# Side-chain replacements in a nanobody against an EfeO-type cupredoxin-like protein

The target was an EfeO-type cupredoxin-like domain-containing protein from Candidatus Paracaedibacteraceae, and the sequence used may be a single domain of it.

Target: MMKLKLHYLILGILISTNSVLASTIHVTNHNKKPINIKIVAKEDKNAVTKMEIPAQQESTFTVDSEHLNGKSIYSIKGDTNPFTMGGKCEDLNVEKNYNVTFKNDKVGTSCVAELIK

Starting binder, a 122-residue nanobody (VHH): QVQLVETGGGLVQAGGSLRLSCAASGNSFVVLNMGWYRQAPGKQRELVAAILRDGAINYADSVQGRFTISRDNAKNAVYLQMNSLTPEDTAVYFCNAKIVEDLDSDVPDYYWGQGTQVTVSS

Predicted structure:
Amino acid sequence: MMKLKLHYLILGILISTNSVLASTIHVTNHNKKPINIKIVAKEDKNAVTKMEIPAQQESTFTVDSEHLNGKSIYSIKGDTNPFTMGGKCEDLNVEKNYNVTFKNDKVGTSCVAELIK
Amino acid sequence: QVQLVETGGGLVQAGGSLRLSCAASGNSFVVLNMGWYRQAPGKQRELVAAILRDGAINYADSVQGRFTISRDNAKNAVYLQMNSLTPEDTAVYFCNAKIVEDLDSDVPDYYWGQGTQVTVSS
């Protein structure tokens, strides 16, 4: 009983110090309206995290594999207006960090993602 | 996979009318909104009209009163009746839609048709 608990504790400590995979994203809303954002796992569309960024504001989010139901690839989608098109950035990786910008355009909003080195 | 197909474009004299149609085809989806955009040569694509699933409508100021958008939810189709056409209405007209393909998800994707040419001669 004591041996088994000690092994589990040592393994748990090693996992917690070395195994967190997390994507930091800095999301900027350059639109003149609030943007409704959804972060969606590529392989599990029920793994959705939702947020809103006020007009002309930015926010920082942490996206990890637990938010993605164990997946590593995700999309970020933003929508400002029910009558217009939303923007999306696809194929973001939980092991990488990004600057994500939603900017106004004539069709609604568009997304640009840039890797943070 | 969902596809949008536009029909009804063509050549018409100023003061004339055209009716554009667009249908979404595919398997197991819900259309949240549909609309029409247009792009004249050398210009950016711009909104013409959009209609939501509940029937709410938005028109560009330049077409208000001349164009009428409608939709048939059973056919997943949208229509644009264009009256009192002028040469300034000459453009490629694109159907668009926000569509949810996973019925348990509220995460849409965004679709464009390939466009249909409308040419209004003076």
């Amino acid at each position: 009983m004591m041996k088994l608990k000690l092994h589990y504790l040592i393994l748990g400590i090693l996992i917690s110090t070395n195994s967190v995979l997390a994507s930091t994203i800095h999301v900027t809303n350059h639109n003149k309206k609030p943007i409704n954002i959804k972060i969606v796992a590529k392989e599990d569309k029920n793994a959705v995290t939702k947020m809103e960024i006020p007009a002309q504001q930015e926010s920082t989010f942490t996206v990890d594999s637990e938010h993605l139901n164990g997946k590593s690839i995700y999309s970020i989608k933003g929508d400002t207006n029910p009558f217009t098109m939303g923007g999306k950035c696809e194929d973001l990786n939980v092991e990488k960090n990004y600057n994500v910008t939603f900017k106004n355009d004539k069709v609604g909003t568009s997304c640009v993602a840039e890797l943070i080195k | 996979q969902v596809q949008l197909v536009e029909t009804g474009g063509g050549l018409v004299q100023a003061g004339g009318s055209l009716r554009l149609s667009c249908a979404a085809s595919g398997n197991s989806f819900v259309v949240l909104n549909m609309g029409w955009y247009r792009q004249a040569p050398g210009k950016q694509r711009e909104l013409v009209a959009a209609i939501l699933r509940d029937g709410a409508i938005n028109y560009a100021d330049s077409v208000q009163g001349r164009f009428t958008i409608s939709r048939d939810n059973a056919k997943n189709a949208v229509y644009l009746q264009m009256n009192s056409l002028t040469p300034e209405d000459t453009a490629v007209y694109f159907c668009n839609a926000k569509i949810v393909e996973d019925l348990d998800s509220d995460v849409p994707d965004y679709y464009w048709g390939q466009g249909t040419q409308v040419t209004v001669s003076s």

The site on the target combined strands bearing charged residues (K38, K77, D79, K88) with loops exposing nonpolar ones (P82, F83, M85, V107). Numbering ran sequentially along each chain, without an antibody scheme. All structures and binding outcomes were computed, and none was measured. Each mutant was built on and compared with the reference, the best design up to that point.

## 1. D104Y+D106Q+D109T

The binder was altered by D104Y+D106Q+D109T in CDR3, and its predicted grip loosened sharply. No reliable bound arrangement emerged. Binder D106 and D109 had formed salt bridges with target K50 and K88 respectively, while D104 only grazed target N46. Removing acids opposite lysines plausibly hurt, though the individual effects could not be separated.

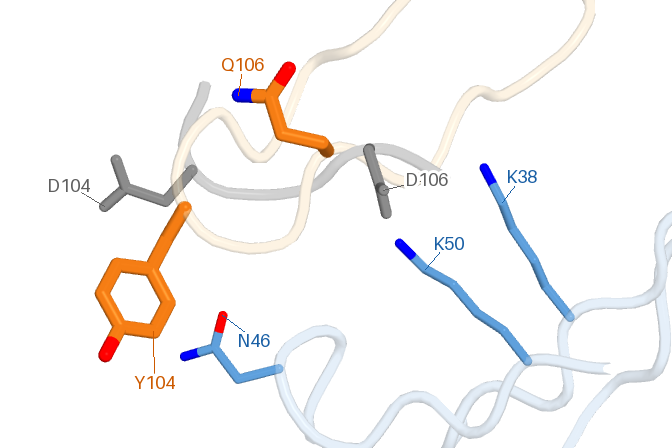
Binder D106Q and D104Y are shown with target K38, N46 and K50, with old side chains gray, new ones orange and target residues blue. Each close-up shows one of several predicted models, with close polar atoms joined by dashes; a bond that most other predictions lack is treated as absent in the text.

## 2. D104P

With D104P in the sequence, predicted affinity was lower. The proline lay against target E43, D44 and K45, and the binder shifted. Binder D102 gained salt bridges to target K38 and K50, but binder N33 and Y37 lost their hydrogen bonds to the target backbone. Proline restricts backbone shape and may have reshaped CDR3 at the expense of contacts elsewhere.

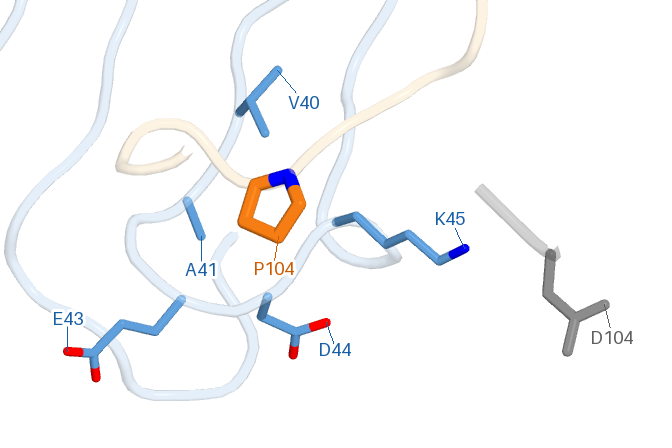
D104P is shown near target E43, D44 and K45, with the old binder laid onto the new pose.

## 3. N58D+P108D+Y110D

Carrying N58D+P108D+Y110D, the modelled complex appeared less stable than the reference. Binder position 58 stayed against target F83, D108 formed salt bridges with target K38 and K77, and D110 also paired with K77. However, binder Y110 had hydrogen-bonded to target D79, and its replacement put a like charge beside that acid. Repulsion and the missing ring may have outweighed the new ion pairs.

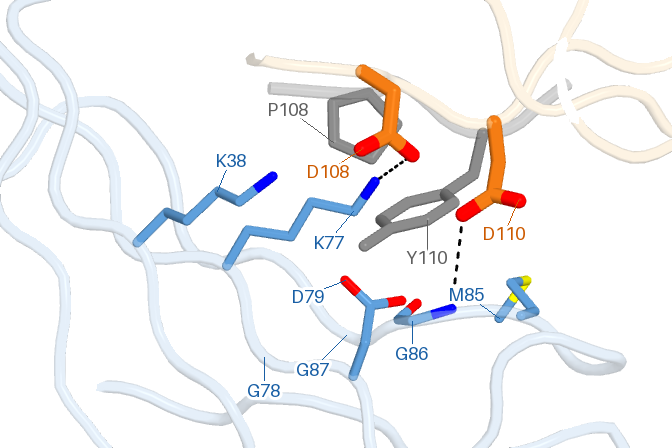
Binder Y110D and P108D are shown with target K38, K77, D79 and M85.

## 4. A97S+Y110H+Y111N

A97S+Y110H+Y111N greatly weakened the binder's computed grip, leaving its placement uncertain. Binder A97 and Y111 had only brushed target M85, whereas Y110 rested on target M85 and G86 and bonded to D79. The shorter histidine may have failed to span those contacts, but the other replacements could also have disturbed CDR3.

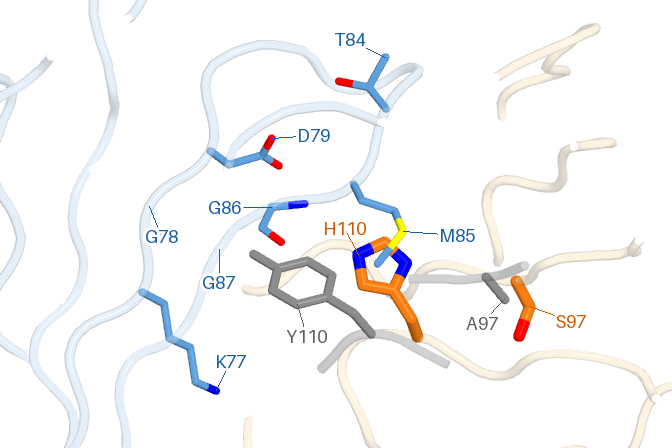
Binder Y110H and A97S are shown with target D79, M85 and G86.

## 5. V31I

Once V31I was in CDR1, predicted affinity was higher. Neither valine nor isoleucine touched the target consistently. Elsewhere, binder D106 gained a salt bridge to target K38, and binder Y110 settled against target D79. The benefit therefore seemed indirect, perhaps through better packing among the binder's loops. This mutant became the reference.

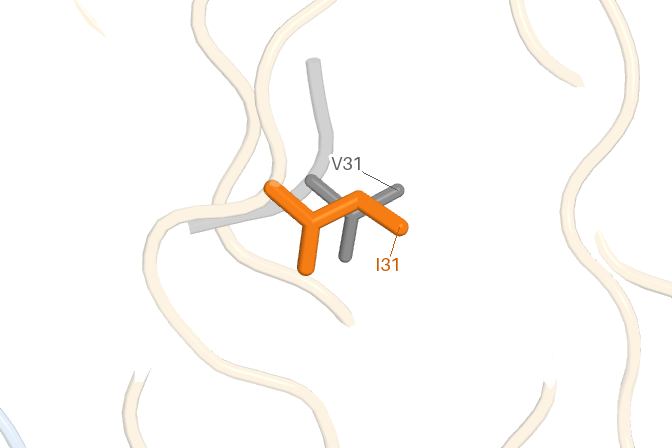
Binder V31I is shown with no target residue near enough to be drawn.

## 6. P108R+Y110L

With P108R+Y110L, the predicted complex appeared far less stable and had no dependable geometry. The backbone of binder P108 had hydrogen-bonded to target K77, so arginine probably brought positive charge close to a lysine. Leucine lacked the hydroxyl that binder Y110 offered target D79. Either replacement could have been responsible.

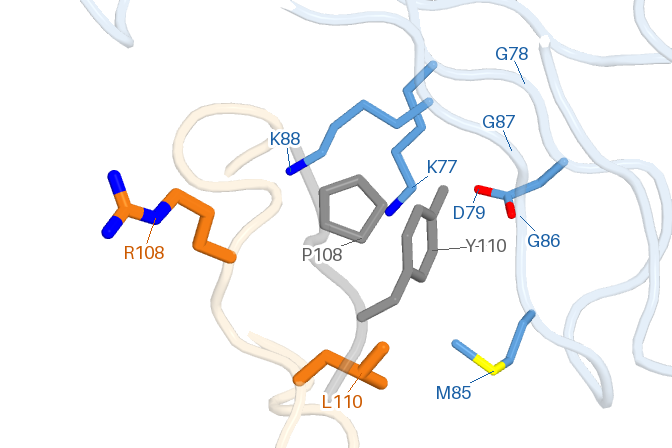
Binder Y110L and P108R are shown with target K77, D79, M85 and K88.

## 7. A56Y+N96V

The binder received A56Y+N96V, and its modelled grip became much looser, with no convincing docking. Binder A56 in CDR2 had touched target F83, and N96 at the base of CDR3 had touched target M85. Tyrosine may have crowded a spot fitted to alanine, or branched valine may have sat poorly at 96. Greasier side chains facing nonpolar partners were not enough.

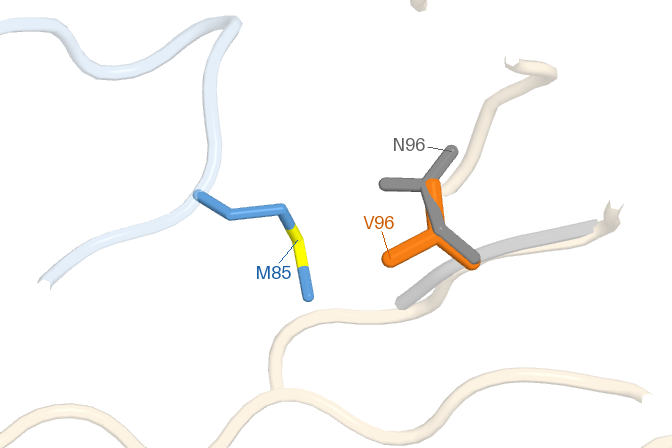
N96V is shown beside target M85, with the mutant laid onto the earlier design's pose.

## 8. N33R+L52M+P108V

After N33R+L52M+P108V, affinity was expected to be lower. Binder N33 had hydrogen-bonded to the backbone of target P82, whereas arginine bonded to that of F83 and lay along F83 and M85. Binder M52 still met target P82 and F83, and V108 kept the backbone bond to target K77. Some contacts formed elsewhere, but binder V107 left target K77 and Y110 lost its packing against target D79, suggesting a less snug CDR3.

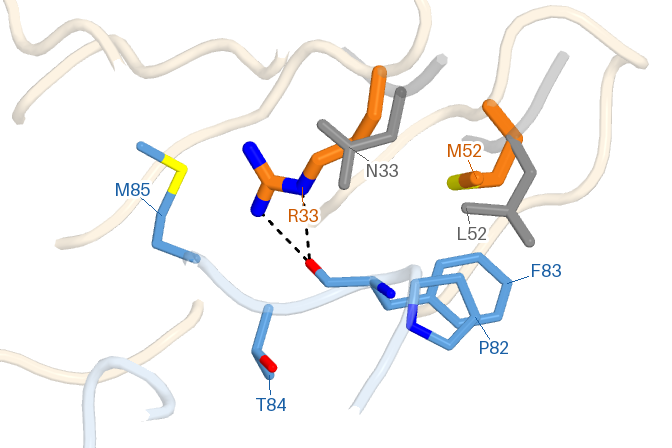
Binder N33R and L52M are shown with target P82, F83, T84 and M85.

## 9. Y110R

Carrying Y110R alone, the computed complex appeared much less stable than the reference, and the binder could not be placed reliably. Arginine might in principle pair with target D79, but the tyrosine had also covered target M85, G86 and K88. A flexible, positive chain was probably a poor substitute for a flat ring beside that lysine.

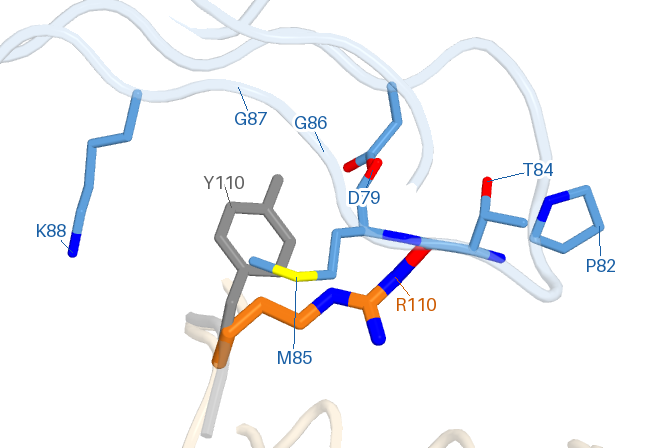
Binder Y110R is shown with target D79, M85, G86 and K88.

## 10. N33H+D102G+Y111F

The replacements N33H+D102G+Y111F loosened the predicted grip substantially. Binder H33 kept the bond to the target P82 backbone and added contact with F83 and T84, while F111 still skimmed target M85. Glycine lost binder D102's faint contact with target K45 and N46, and the salt bridge from binder D106 to target K38 disappeared. Glycine may have made CDR3 too mobile, although the contacts did not fully explain so large a drop.

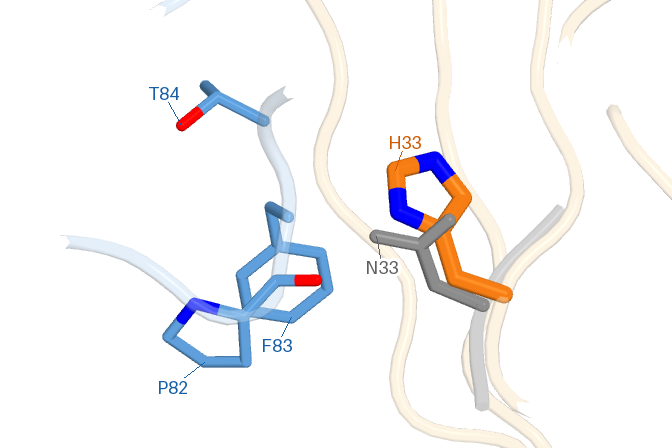
Binder N33H is shown with target P82, F83 and T84.

## 11. D104N

With D104N in place, predicted affinity was about the same. Asparagine grazed target N46 just as aspartate had. The charge at binder position 104 thus seemed dispensable, and the earlier proline result more likely reflected loop shape. The replacement was not kept.

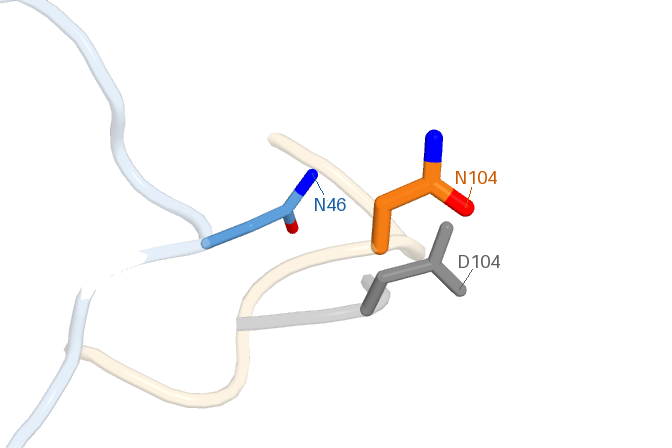
Binder D104N is shown beside target N46.

## 12. Y111L

Bearing Y111L, the modelled complex appeared about as stable as the reference. Both side chains made only marginal contact with target M85, and binder S105 slipped off target K45 at little apparent cost. This peripheral position did not seem to need a ring. The reference stayed unchanged.

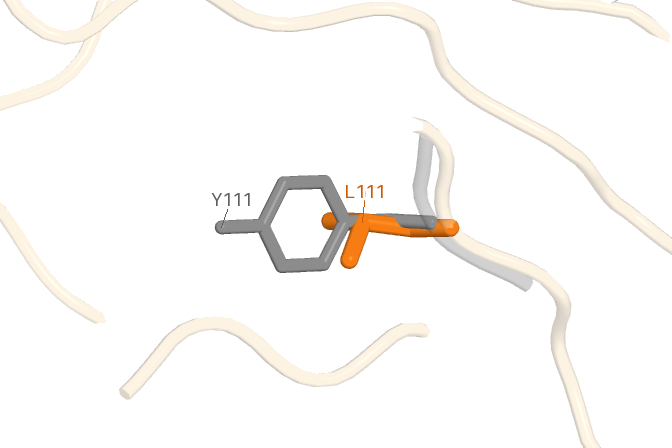
Binder Y111L is shown with no target residue close enough to appear.

## 13. L52M

L52M was introduced by itself, and the binder's computed grip loosened. Methionine met target P82 and F83 just as leucine had, so the contacts did not explain the loss. Branched leucine may have fitted those rings better. This replacement could also account for some of the decline in mutant 8.

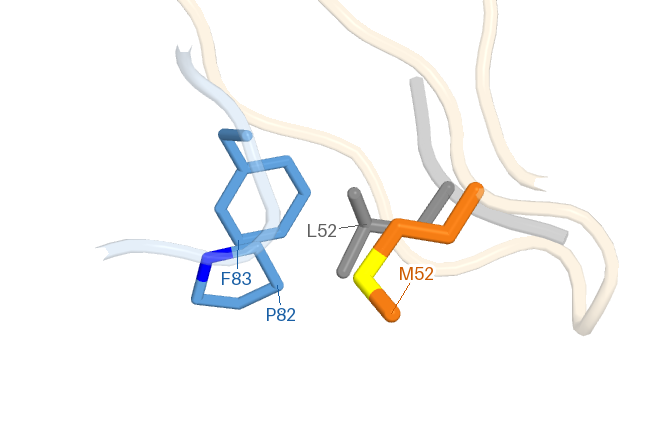
Binder L52M is shown with target P82 and F83.

## 14. Y110D

Once Y110D alone was in the sequence, predicted affinity was far lower, and no trustworthy bound model remained. Aspartate removed the ring and presumably faced target D79 with a like charge. Mutant 3 had suffered less, perhaps because its D108 supplied salt bridges, though it also carried N58D and lacked V31I.

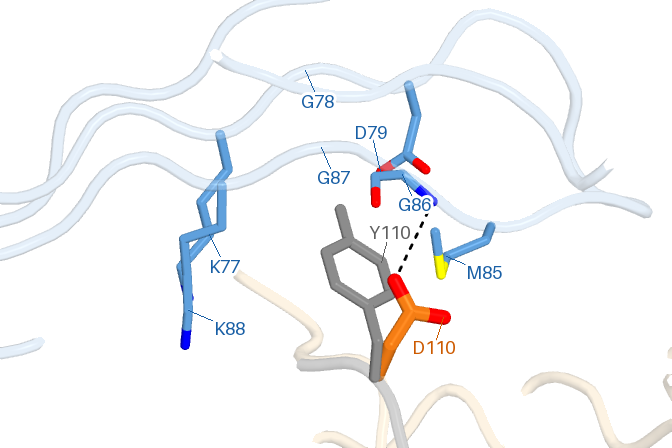
Binder Y110D is shown with target K77, D79, M85 and K88.

## 15. S28N+N33V

Carrying S28N+N33V in CDR1, the predicted complex appeared more stable than the reference. Binder position 28 had no lasting target contact with either residue. Position 33 exchanged its hydrogen bond to the target P82 backbone for nonpolar contact with F83, while binder Y37 and A56 lost contacts. A compact hydrophobic side chain plausibly suited this loop, but valine was not tested alone. Both replacements entered the reference.

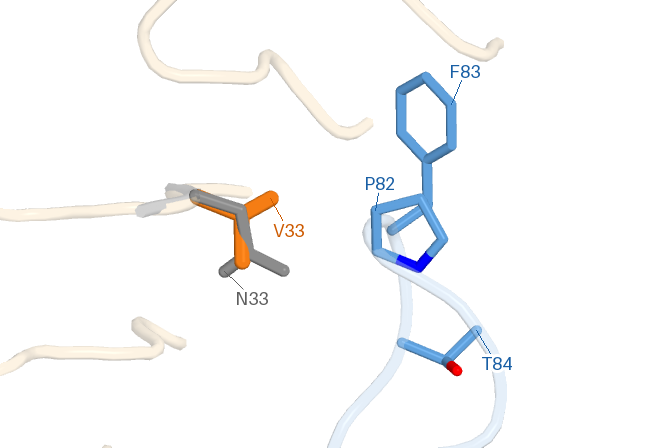
Binder N33V is shown with target P82, F83 and T84.

## 16. Y59F+N96K+I99V

The binder was altered by Y59F+N96K+I99V, and its predicted grip tightened. Binder K96 kept asparagine's contact with target M85 and added a hydrogen bond to the G86 backbone, probably helped by its longer reach. Position 59, previously out of contact, bonded through its backbone to target K106, while position 99 remained away from the target.

The pose also shifted. Binder V33 moved from target F83 to T84 and M85, and binder L47 met target V107 as Y37 left it. No single replacement could be credited, and all were kept.

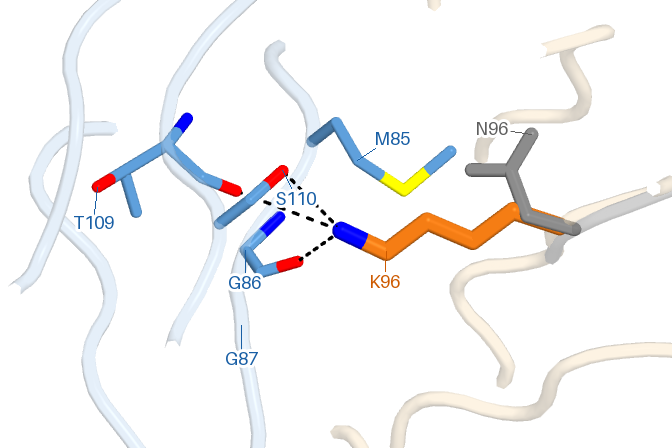
N96K is shown with target M85, G86 and G87, with the old binder laid onto the new pose.

## What the target wanted from a binder

The best design was mutant 16, carrying S28N+V31I+N33V+Y59F+N96K+I99V. It had a confidently modelled interface and was predicted to bind far better than the starting nanobody.

Final binder: QVQLVETGGGLVQAGGSLRLSCAASGNNFVILVMGWYRQAPGKQRELVAAILRDGAINFADSVQGRFTISRDNAKNAVYLQMNSLTPEDTAVYFCKAKVVEDLDSDVPDYYWGQGTQVTVSS

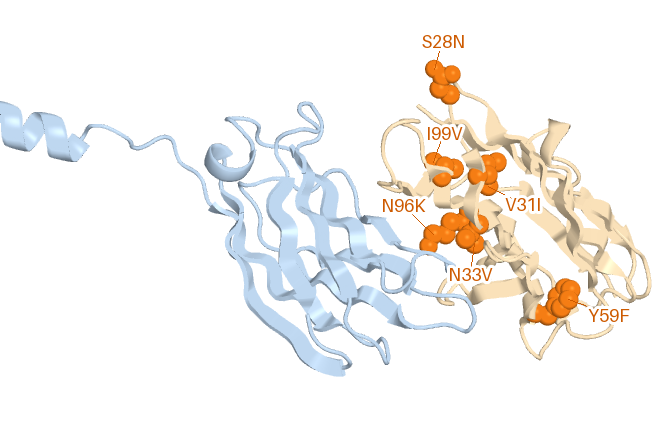
The whole final complex is shown with the target pale blue, the binder pale orange and side chains that differ from the start as orange spheres.

The predictions most clearly favored tyrosine at binder position 110, hydrogen-bonded to target D79 with its ring over K77 and G86 to K88. Complementary charges surrounded it: binder K98 paired with target D79, and binder D109 with target K77 and K88. The target loop from N81 to G86 was met by compact, nonpolar V33 and by long side chains, R53, K96 and K98, that reached its backbone. Binder L47, A50, L52 and N58 gathered around target V107, and binder D61 paired with target K106. Several of these contacts were never tested individually.

The predictions also favored isoleucine over valine at binder position 31 and leucine over methionine at 52, while tolerating D104N and Y111L. They argued against replacing Y110 and against proline at 104. Less certainly, since these came in combinations, they disfavored removing several CDR3 acids, glycine at 102, arginine at 108 and A56Y+N96V. Extra salt bridges did not by themselves improve predicted binding.